# Changing a minibinder against a tapeworm fibronectin type-III protein

A tryptophan in a loop is the landmark of this site on a fibronectin type-III domain-containing protein from Schistocephalus solidus. The partner was an 80-residue helical minibinder. All structures and binding effects described here were computed, not measured.

Target sequence: MHLIMCLSTLIHIVLTCPKGKKTLSAGDITELKAHWLTNGLLHFTWHAEDFNMNQKKIFKVKKSPPADVWISLTEFYTFDGIDPYTMYTIEVQSIDTWGQTFGSGQNISIRLMD

Starting binder: QLRELLANRPAMIRVIQRYVAAFPDYFASPENAEFGELMRAAARSPEAFSDDDLRTLVLAAFYNLGEGLTEELFRAVVRE

The predicted pose of the binder on its target:
């Protein structure tokens, strides 16, 4: 996990030490997190680097198994009908209005019950 | 085929209008309030929406409402 803090802002909880330069590019997905909710809902949140060009935020969210794709227009998405004993992999990528991915995506694998 | 639709503003407008007409409960539901409001507004007053706005809505409908169903609506709009 993030064990080193090298950038001092209002966020001091989980940081990775940057090597003296910005490593983020427009559209990069960071802080992808899973939140199990009580009624069988699996909620994901993330952060995407702003474009400073007023480009719309559009995200391709892939959940497997089975390999299905969804579009989110916000920095979160919620799935229902989740089996707590299945290992799911969620991948989030920024896309443009033509459906082309850009920036670095992020993925996470999660299972509620071992 | 999706790219052809995204490059055709009149077709995008007609596809959006057909989605709203075919799934009124889906776009009116509280779970889809933001997306539903945008889809309904674009169907009523497409002149207020840029091409990028319309493409965003078409992409969301294409993936979230099912590719097969979307492809059938797209063919009907394009007529071939």
């Amino acid at each position: 996990m993030h064990l080193i803090m090298c950038l001092s802002t209002l966020i001091h909880i989980v940081l990775t030490c940057p090597k003296g330069k910005k490593t983020l590019s427009a559209g990069d997905i960071t802080e992808l997190k899973a939140h199990w909710l009580t009624n069988g809902l699996l909620h994901f949140t993330w952060h995407a680097e702003d474009f400073n060009m007023n480009q719309k935020k559009i995200f391709k969210v892939k959940k497997s198994p089975p390999a299905d794709v969804w579009i989110s227009l916000t920095e979160f998405y919620t799935f229902d009908g989740i089996d707590p004993y299945t290992m799911y992999t969620i991948e989030v990528q920024s896309i443009d209005t033509w459906g082309q991915t850009f920036g670095s995506g992020q993925n996470i694998s999660i299972r509620l019950m071992d | 085929q999706l790219r052809e639709l995204l490059a055709n503003r009149p077709a995008m407008i007609r596809v959006i209008q057909r989605y709203v007409a075919a799934f009124p409960d889906y776009f009116a539901s509280p779970e889809n309030a933001e997306f539903g409001e945008l889809m309904r507004a674009a169907a009523r007053s497409p002149e207020a929406f840029s091409d990028d706005d319309l493409r965003t809505l078409v992409l969301a409908a294409f993936y979230n409402l099912g590719e097969g169903l979307t492809e059938e609506l797209f063919r009907a709009v394009v007529r071939e």

In the starting model, binder R3, L6 and A7, from helix 1, gathered around that tryptophan, target W98. Binder helix 5 supplied the remaining contacts, running from target K56 and the W98 loop across I58 and L73 to a strand bearing V69, W70 and I71. Every change below was made in the binder.

## Round 1: V58L

Compared with the starting design, V58L was predicted to bind worse. Neither side chain kept contact with the target, so the longer leucine may have disturbed the packing of helix 5 within the binder. The change was dropped.

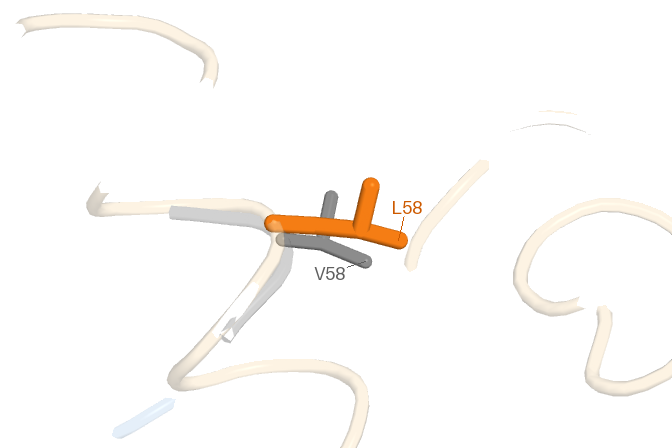
V58L, with no target residue near enough to draw; close-ups show the old side chain in gray, the new in orange and any target residues in blue. The close-ups each come from a single predicted structure, whose polar contacts are dashed; the description keeps to bonds found in a majority of the models.

## Round 2: L73I

For this binder, L73I was neutral for predicted binding. It exchanged similar hydrophobic side chains in helix 6, neither of which engaged the target. The starting design stayed in place.

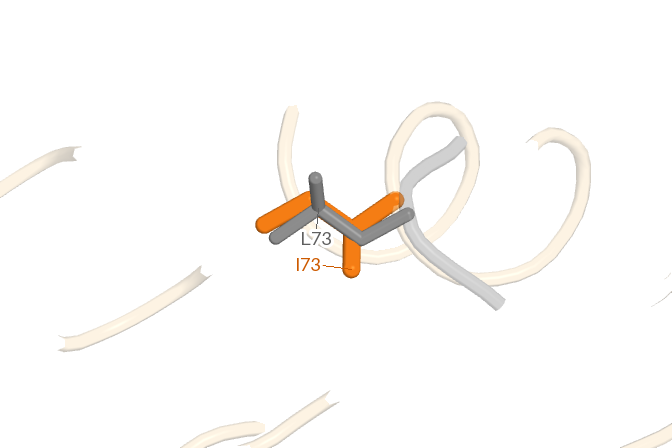
Binder L73I, with no target residue in range.

## Round 3: Y19E, T56V and L73I

When Y19E, T56V and L73I were introduced together, predicted binding improved. Binder positions 19 and 73 made no lasting target contact, while V56 rested against target I58 and L73, as threonine had. Valine has a methyl in place of threonine's hydroxyl, which plausibly suited these greasy neighbors. L73I alone had done little, but the effects of T56V and Y19E could not be separated. All three were carried forward.

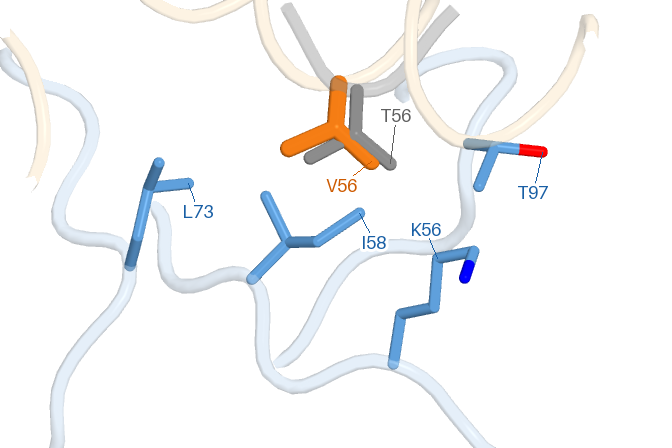
T56V beside target K56, I58, L73 and T97.

## Round 4: L6R, A7N and A60E

Against the best design so far, L6R, A7N and A60E came out far worse in predicted binding. Binder L6 and A7 had lain against target W98, and A60 against target I71; the variant could not be placed reliably on the target. Polar and charged groups probably fitted these hydrophobic contacts poorly, though no one change could be blamed. The set was discarded.

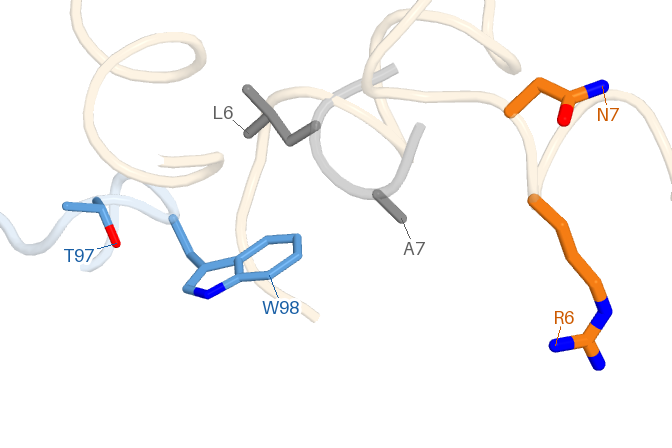
L6R and A7N near target T97 and W98, with the variant laid onto the earlier pose.

## Round 5: F74K

F74K greatly hindered predicted binding and was rejected. Neither residue at this helix 6 position held a target contact. Replacing an aromatic ring with a charge may have weakened the binder's own core.

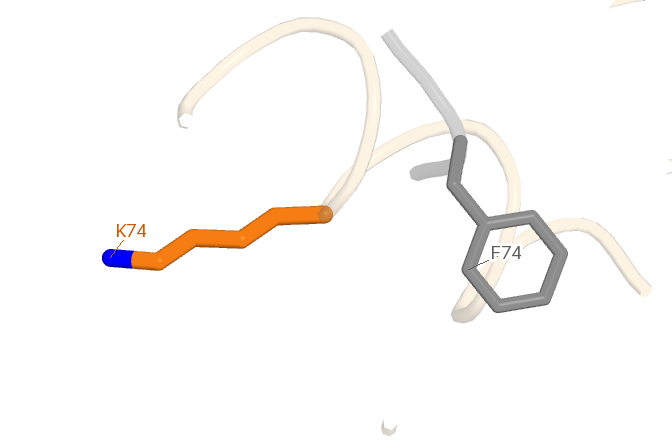
F74K, with the old binder laid onto the new pose and no target residue nearby.

## Round 6: L65M

With L65M introduced, modelled binding weakened, so leucine stayed. The position followed binder N64 on helix 5 but had no stable target contact before or after. The more flexible methionine perhaps supported the helix less well.

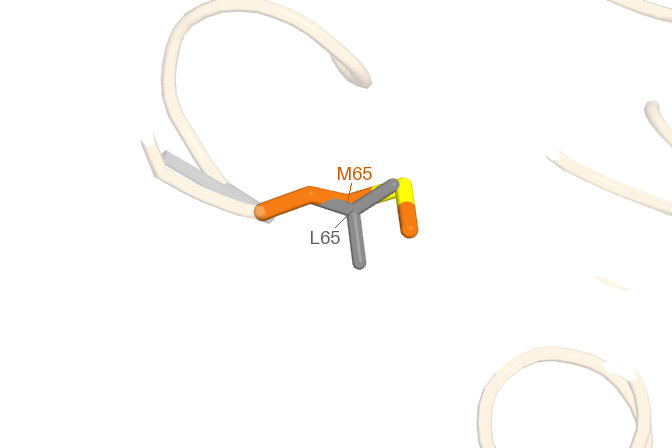
L65M, with no target residue close enough to show.

## Round 7: E34T and R55I

E34T with R55I fell far below the best design so far in predicted binding. Binder E34 had only grazed target T74, whereas R55 had leaned on target T97 and W98. No dependable bound arrangement emerged for the variant. Arginine can lay its long, flat-ended side chain along a tryptophan ring, a reach that isoleucine may have lacked, although E34T could also have contributed. Neither was kept.

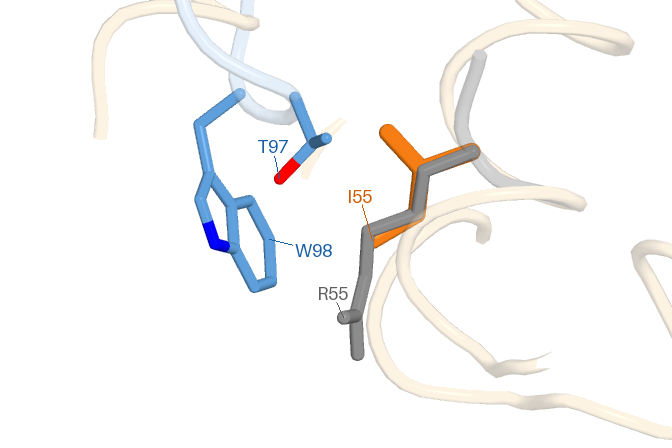
R55I near target T97 and W98, with the variant superposed on the earlier pose.

## Round 8: D52F and Y63K

For this binder, D52F and Y63K sharply reduced predicted binding. Binder D52 had nestled against target T97 and hydrogen-bonded to it, while Y63 had covered target V69, W70 and I71. The variant's placement was uncertain. Phenylalanine cannot make that hydrogen bond, and lysine offers a charge instead of a broad ring, so either could have been costly. Both were dropped.

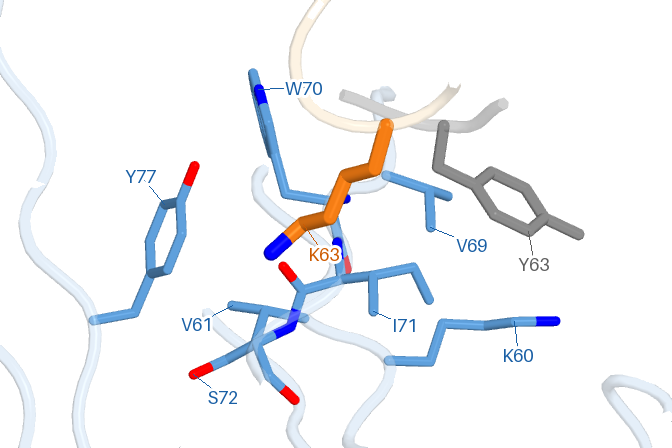
Y63K overlaid on the earlier pose, with target residues including K60, V69, W70 and I71.

## Round 9: L6Y, E34L and F35V

When L6Y, E34L and F35V went in, computed binding weakened greatly and no trustworthy complex resulted. Binder L6 had contacted target W98, while E34 and F35 had just brushed target T74 and L73, respectively. Tyrosine may have crowded the tryptophan, or the smaller valine may have left a gap beside binder helix 4. The set was not retained.

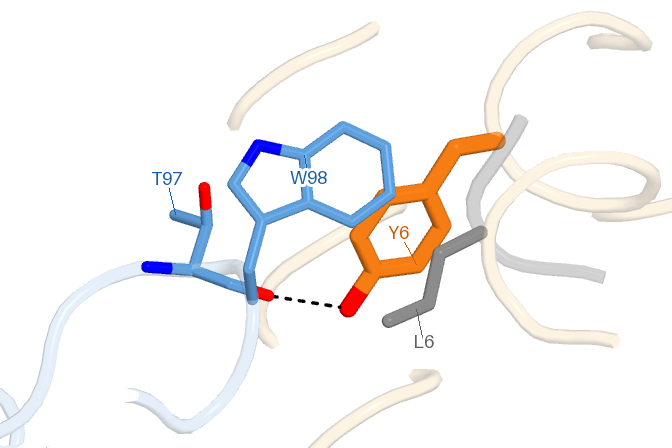
L6Y beside target T97 and W98.

## Round 10: E31K and N64F

Relative to the best design so far, E31K and N64F gave far worse predicted binding. Binder E31 had no regular target contact, but N64 had sat against target W70 and I71 and hydrogen-bonded to the I71 backbone. The variant found no convincing position. Phenylalanine could not have supplied that bond, a likely cost, though the charge reversal at 31 was not tested separately. Both were rejected.

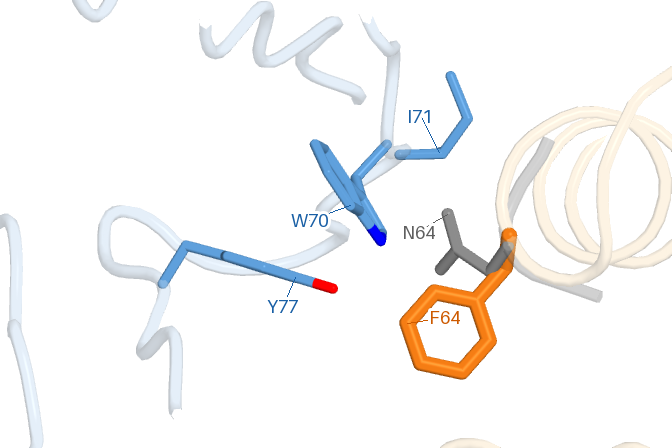
N64F next to target W70, I71 and Y77.

## Round 11: Q1S

Q1S helped predicted binding and was carried forward. Neither residue engaged the target, so the contacts did not explain the gain. Serine often caps the start of a helix and might have steadied binder helix 1.

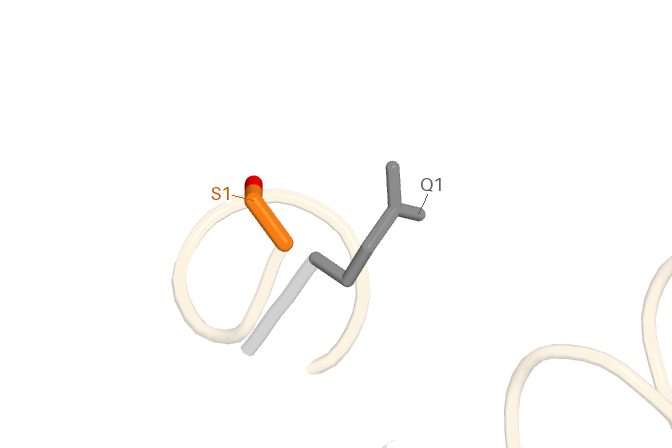
Q1S, with no target residue within drawing distance.

## Round 12: A11L, E37R and A61I

With A11L, E37R and A61I added, predicted binding dropped steeply. None of these positions had a persistent target contact in either version. Enlarging two alanines may have crowded the binder's helices, and the charge reversal may have added strain. The set was abandoned.

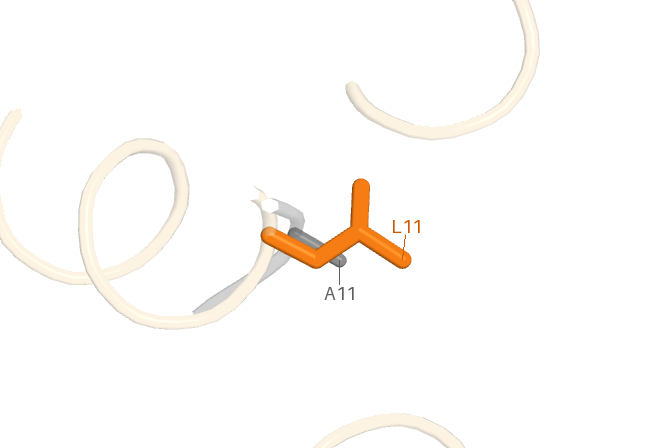
A11L, with no target residue in view.

## Round 13: F23Y

F23Y fared worse than the best design so far in predicted binding and was dropped. This binder loop residue made no sustained target contact with either ring. The added hydroxyl may have been unwelcome in a partly buried spot.

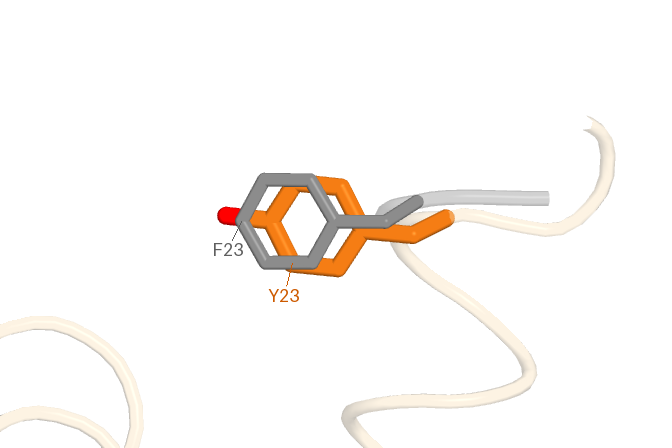
F23Y, with no target residue close by.

## Round 14: V56E

For this binder, V56E severely hindered predicted binding. Valine had packed against target I58 and L73; with glutamate, the binder could not be positioned with confidence. This patch had accommodated the compact threonine and valine, so a longer, charged side chain probably paid heavily for being buried there. Valine stayed.

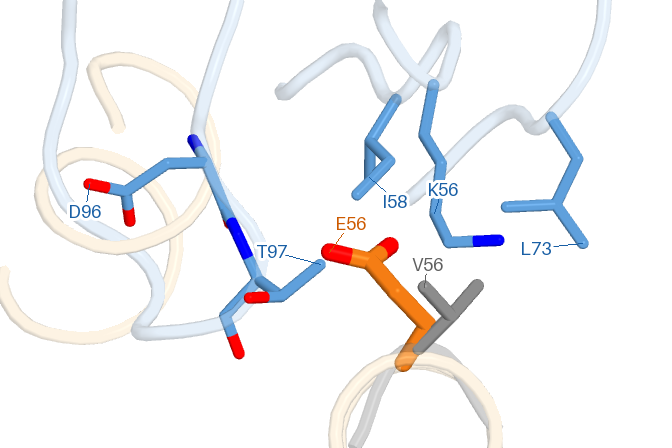
V56E laid onto the earlier pose, among target K56, I58, L73, D96 and T97.

## Round 15: E72R and E80Q

Once E72R and E80Q were introduced, modelled binding became much weaker. Both sites lacked lasting target contacts before and after. The pair made the binder more positive, but the contacts offered no explanation for the loss. Both glutamates were kept.

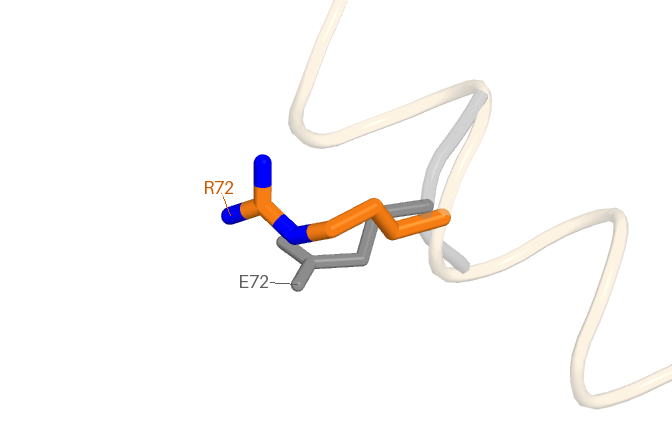
E72R, with no target residue near enough to appear.

## Round 16: A21E and S29A

A21E with S29A surpassed the best design so far in predicted binding, and both were carried forward. Neither binder position, in helix 2 and a loop respectively, engaged the target before or after. Any benefit was presumably indirect, through charge or local shape, and could not be assigned to either change.

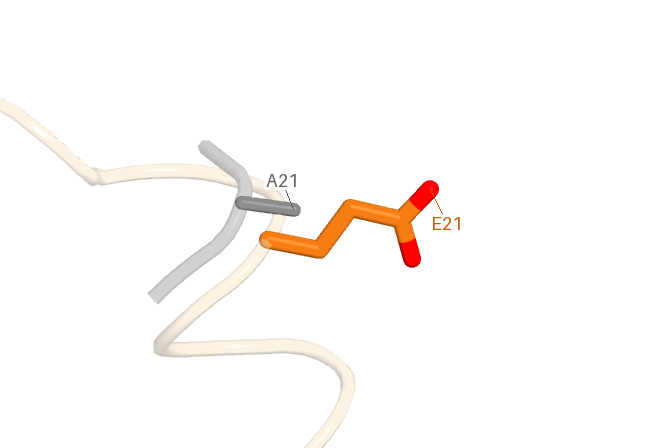
A21E, with no target residue in range.

## Round 17: A22E, V58L and F74K

Together, A22E, V58L and F74K strongly hindered predicted binding. None of the old or new side chains held a target contact. V58L and F74K had each been harmful alone in earlier designs and could have accounted for the loss, leaving the effect of A22E unknown. The set was discarded.

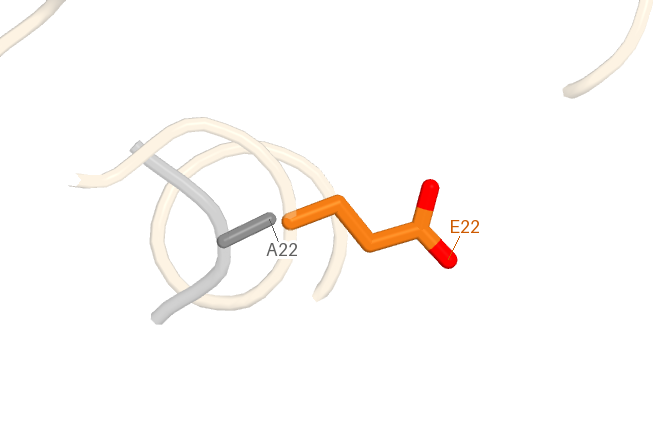
A22E, with no target residue nearby.

## Round 18: D52R and L59N

When D52R and L59N were introduced, predicted binding fell sharply and the variant had no reliable placement. Binder D52 had hydrogen-bonded to target T97, and L59 had fitted against target T97, W98 and G99. Arginine reversed the charge and added length, while asparagine put a polar amide into a hydrophobic contact. Either might have loosened the hold on this loop, and neither was kept.

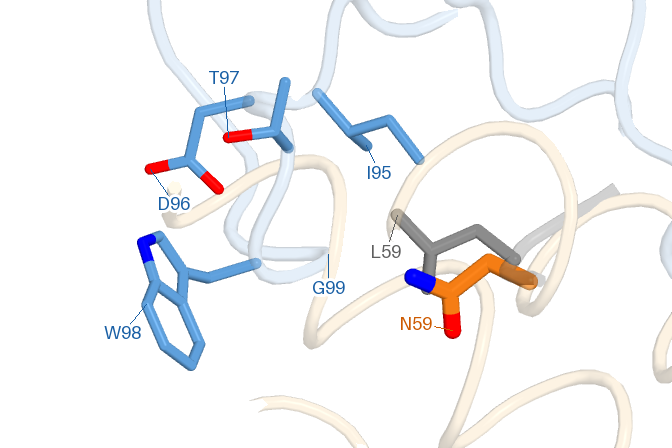
L59N superposed on the earlier pose, beside the target stretch from I95 to G99.

## Round 19: E34S and N64L

E34S and N64L were far worse in predicted binding than the best design so far, with no credible bound arrangement. Binder E34 had only skimmed target T74. Leucine resembles asparagine in size but cannot make its hydrogen bond to the target I71 backbone. Together with round 10, this suggested that the amide mattered, though neither round isolated it. Both changes were dropped.

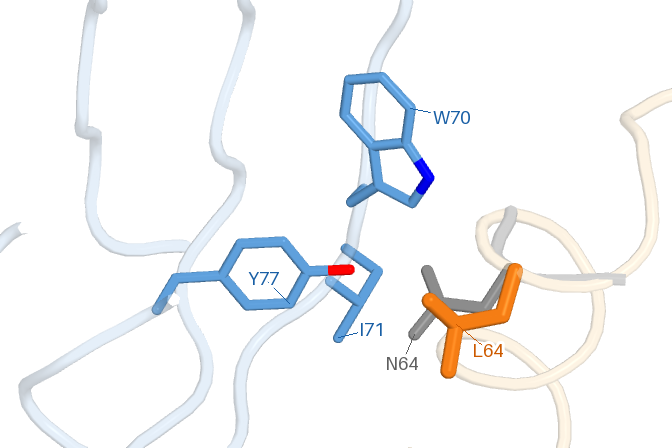
N64L overlaid on the earlier pose, near target W70, I71 and Y77.

## The final design

The best design overall came from round 16 and carried Q1S, Y19E, A21E, S29A, T56V and L73I. It was predicted to bind far better than the start, with a confidently modelled interface. Of the changed positions, only 56 contacted the target.

Final binder: SLRELLANRPAMIRVIQREVEAFPDYFAAPENAEFGELMRAAARSPEAFSDDDLRVLVLAAFYNLGEGLTEEIFRAVVRE

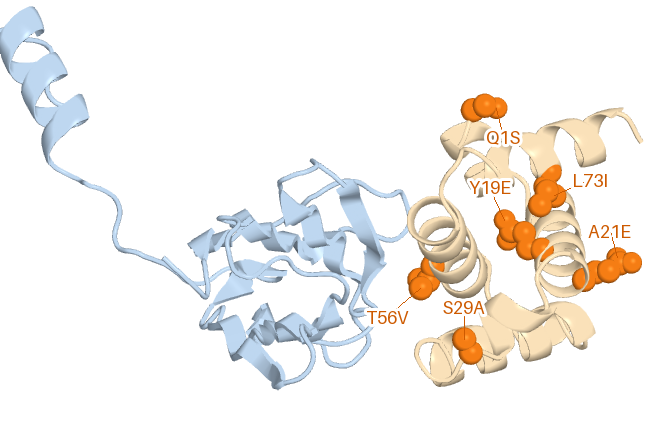
The final complex, with the target pale blue, the binder pale orange and side chains that differ from the start as orange spheres.

## What this target wants

The predictions favor a binder that surrounds the target's W98 loop, with leucines at binder 6 and 59, a small alanine at 7 and a long arginine at 55. They favor a compact, nonpolar valine at binder 56 against target I58 and L73, alanine at 60 against target I71, and an aromatic tyrosine at 63 over target V69 and I71.

Polar partners complete the modelled interface: binder D52 hydrogen-bonds to target T97, D53 forms a salt bridge with target K56, and N64 hydrogen-bonds to the target I71 backbone. Most of these preferences rest on retained contacts and grouped changes, and D53 was never varied.

The predictions argue against putting charge into the hydrophobic contacts, most clearly at binder 56, and against giving up the hydrogen bonds at 52 and 64. They also favor keeping binder F23, V58, L65 and F74, where single changes weakened computed binding despite making no steady contact with the target.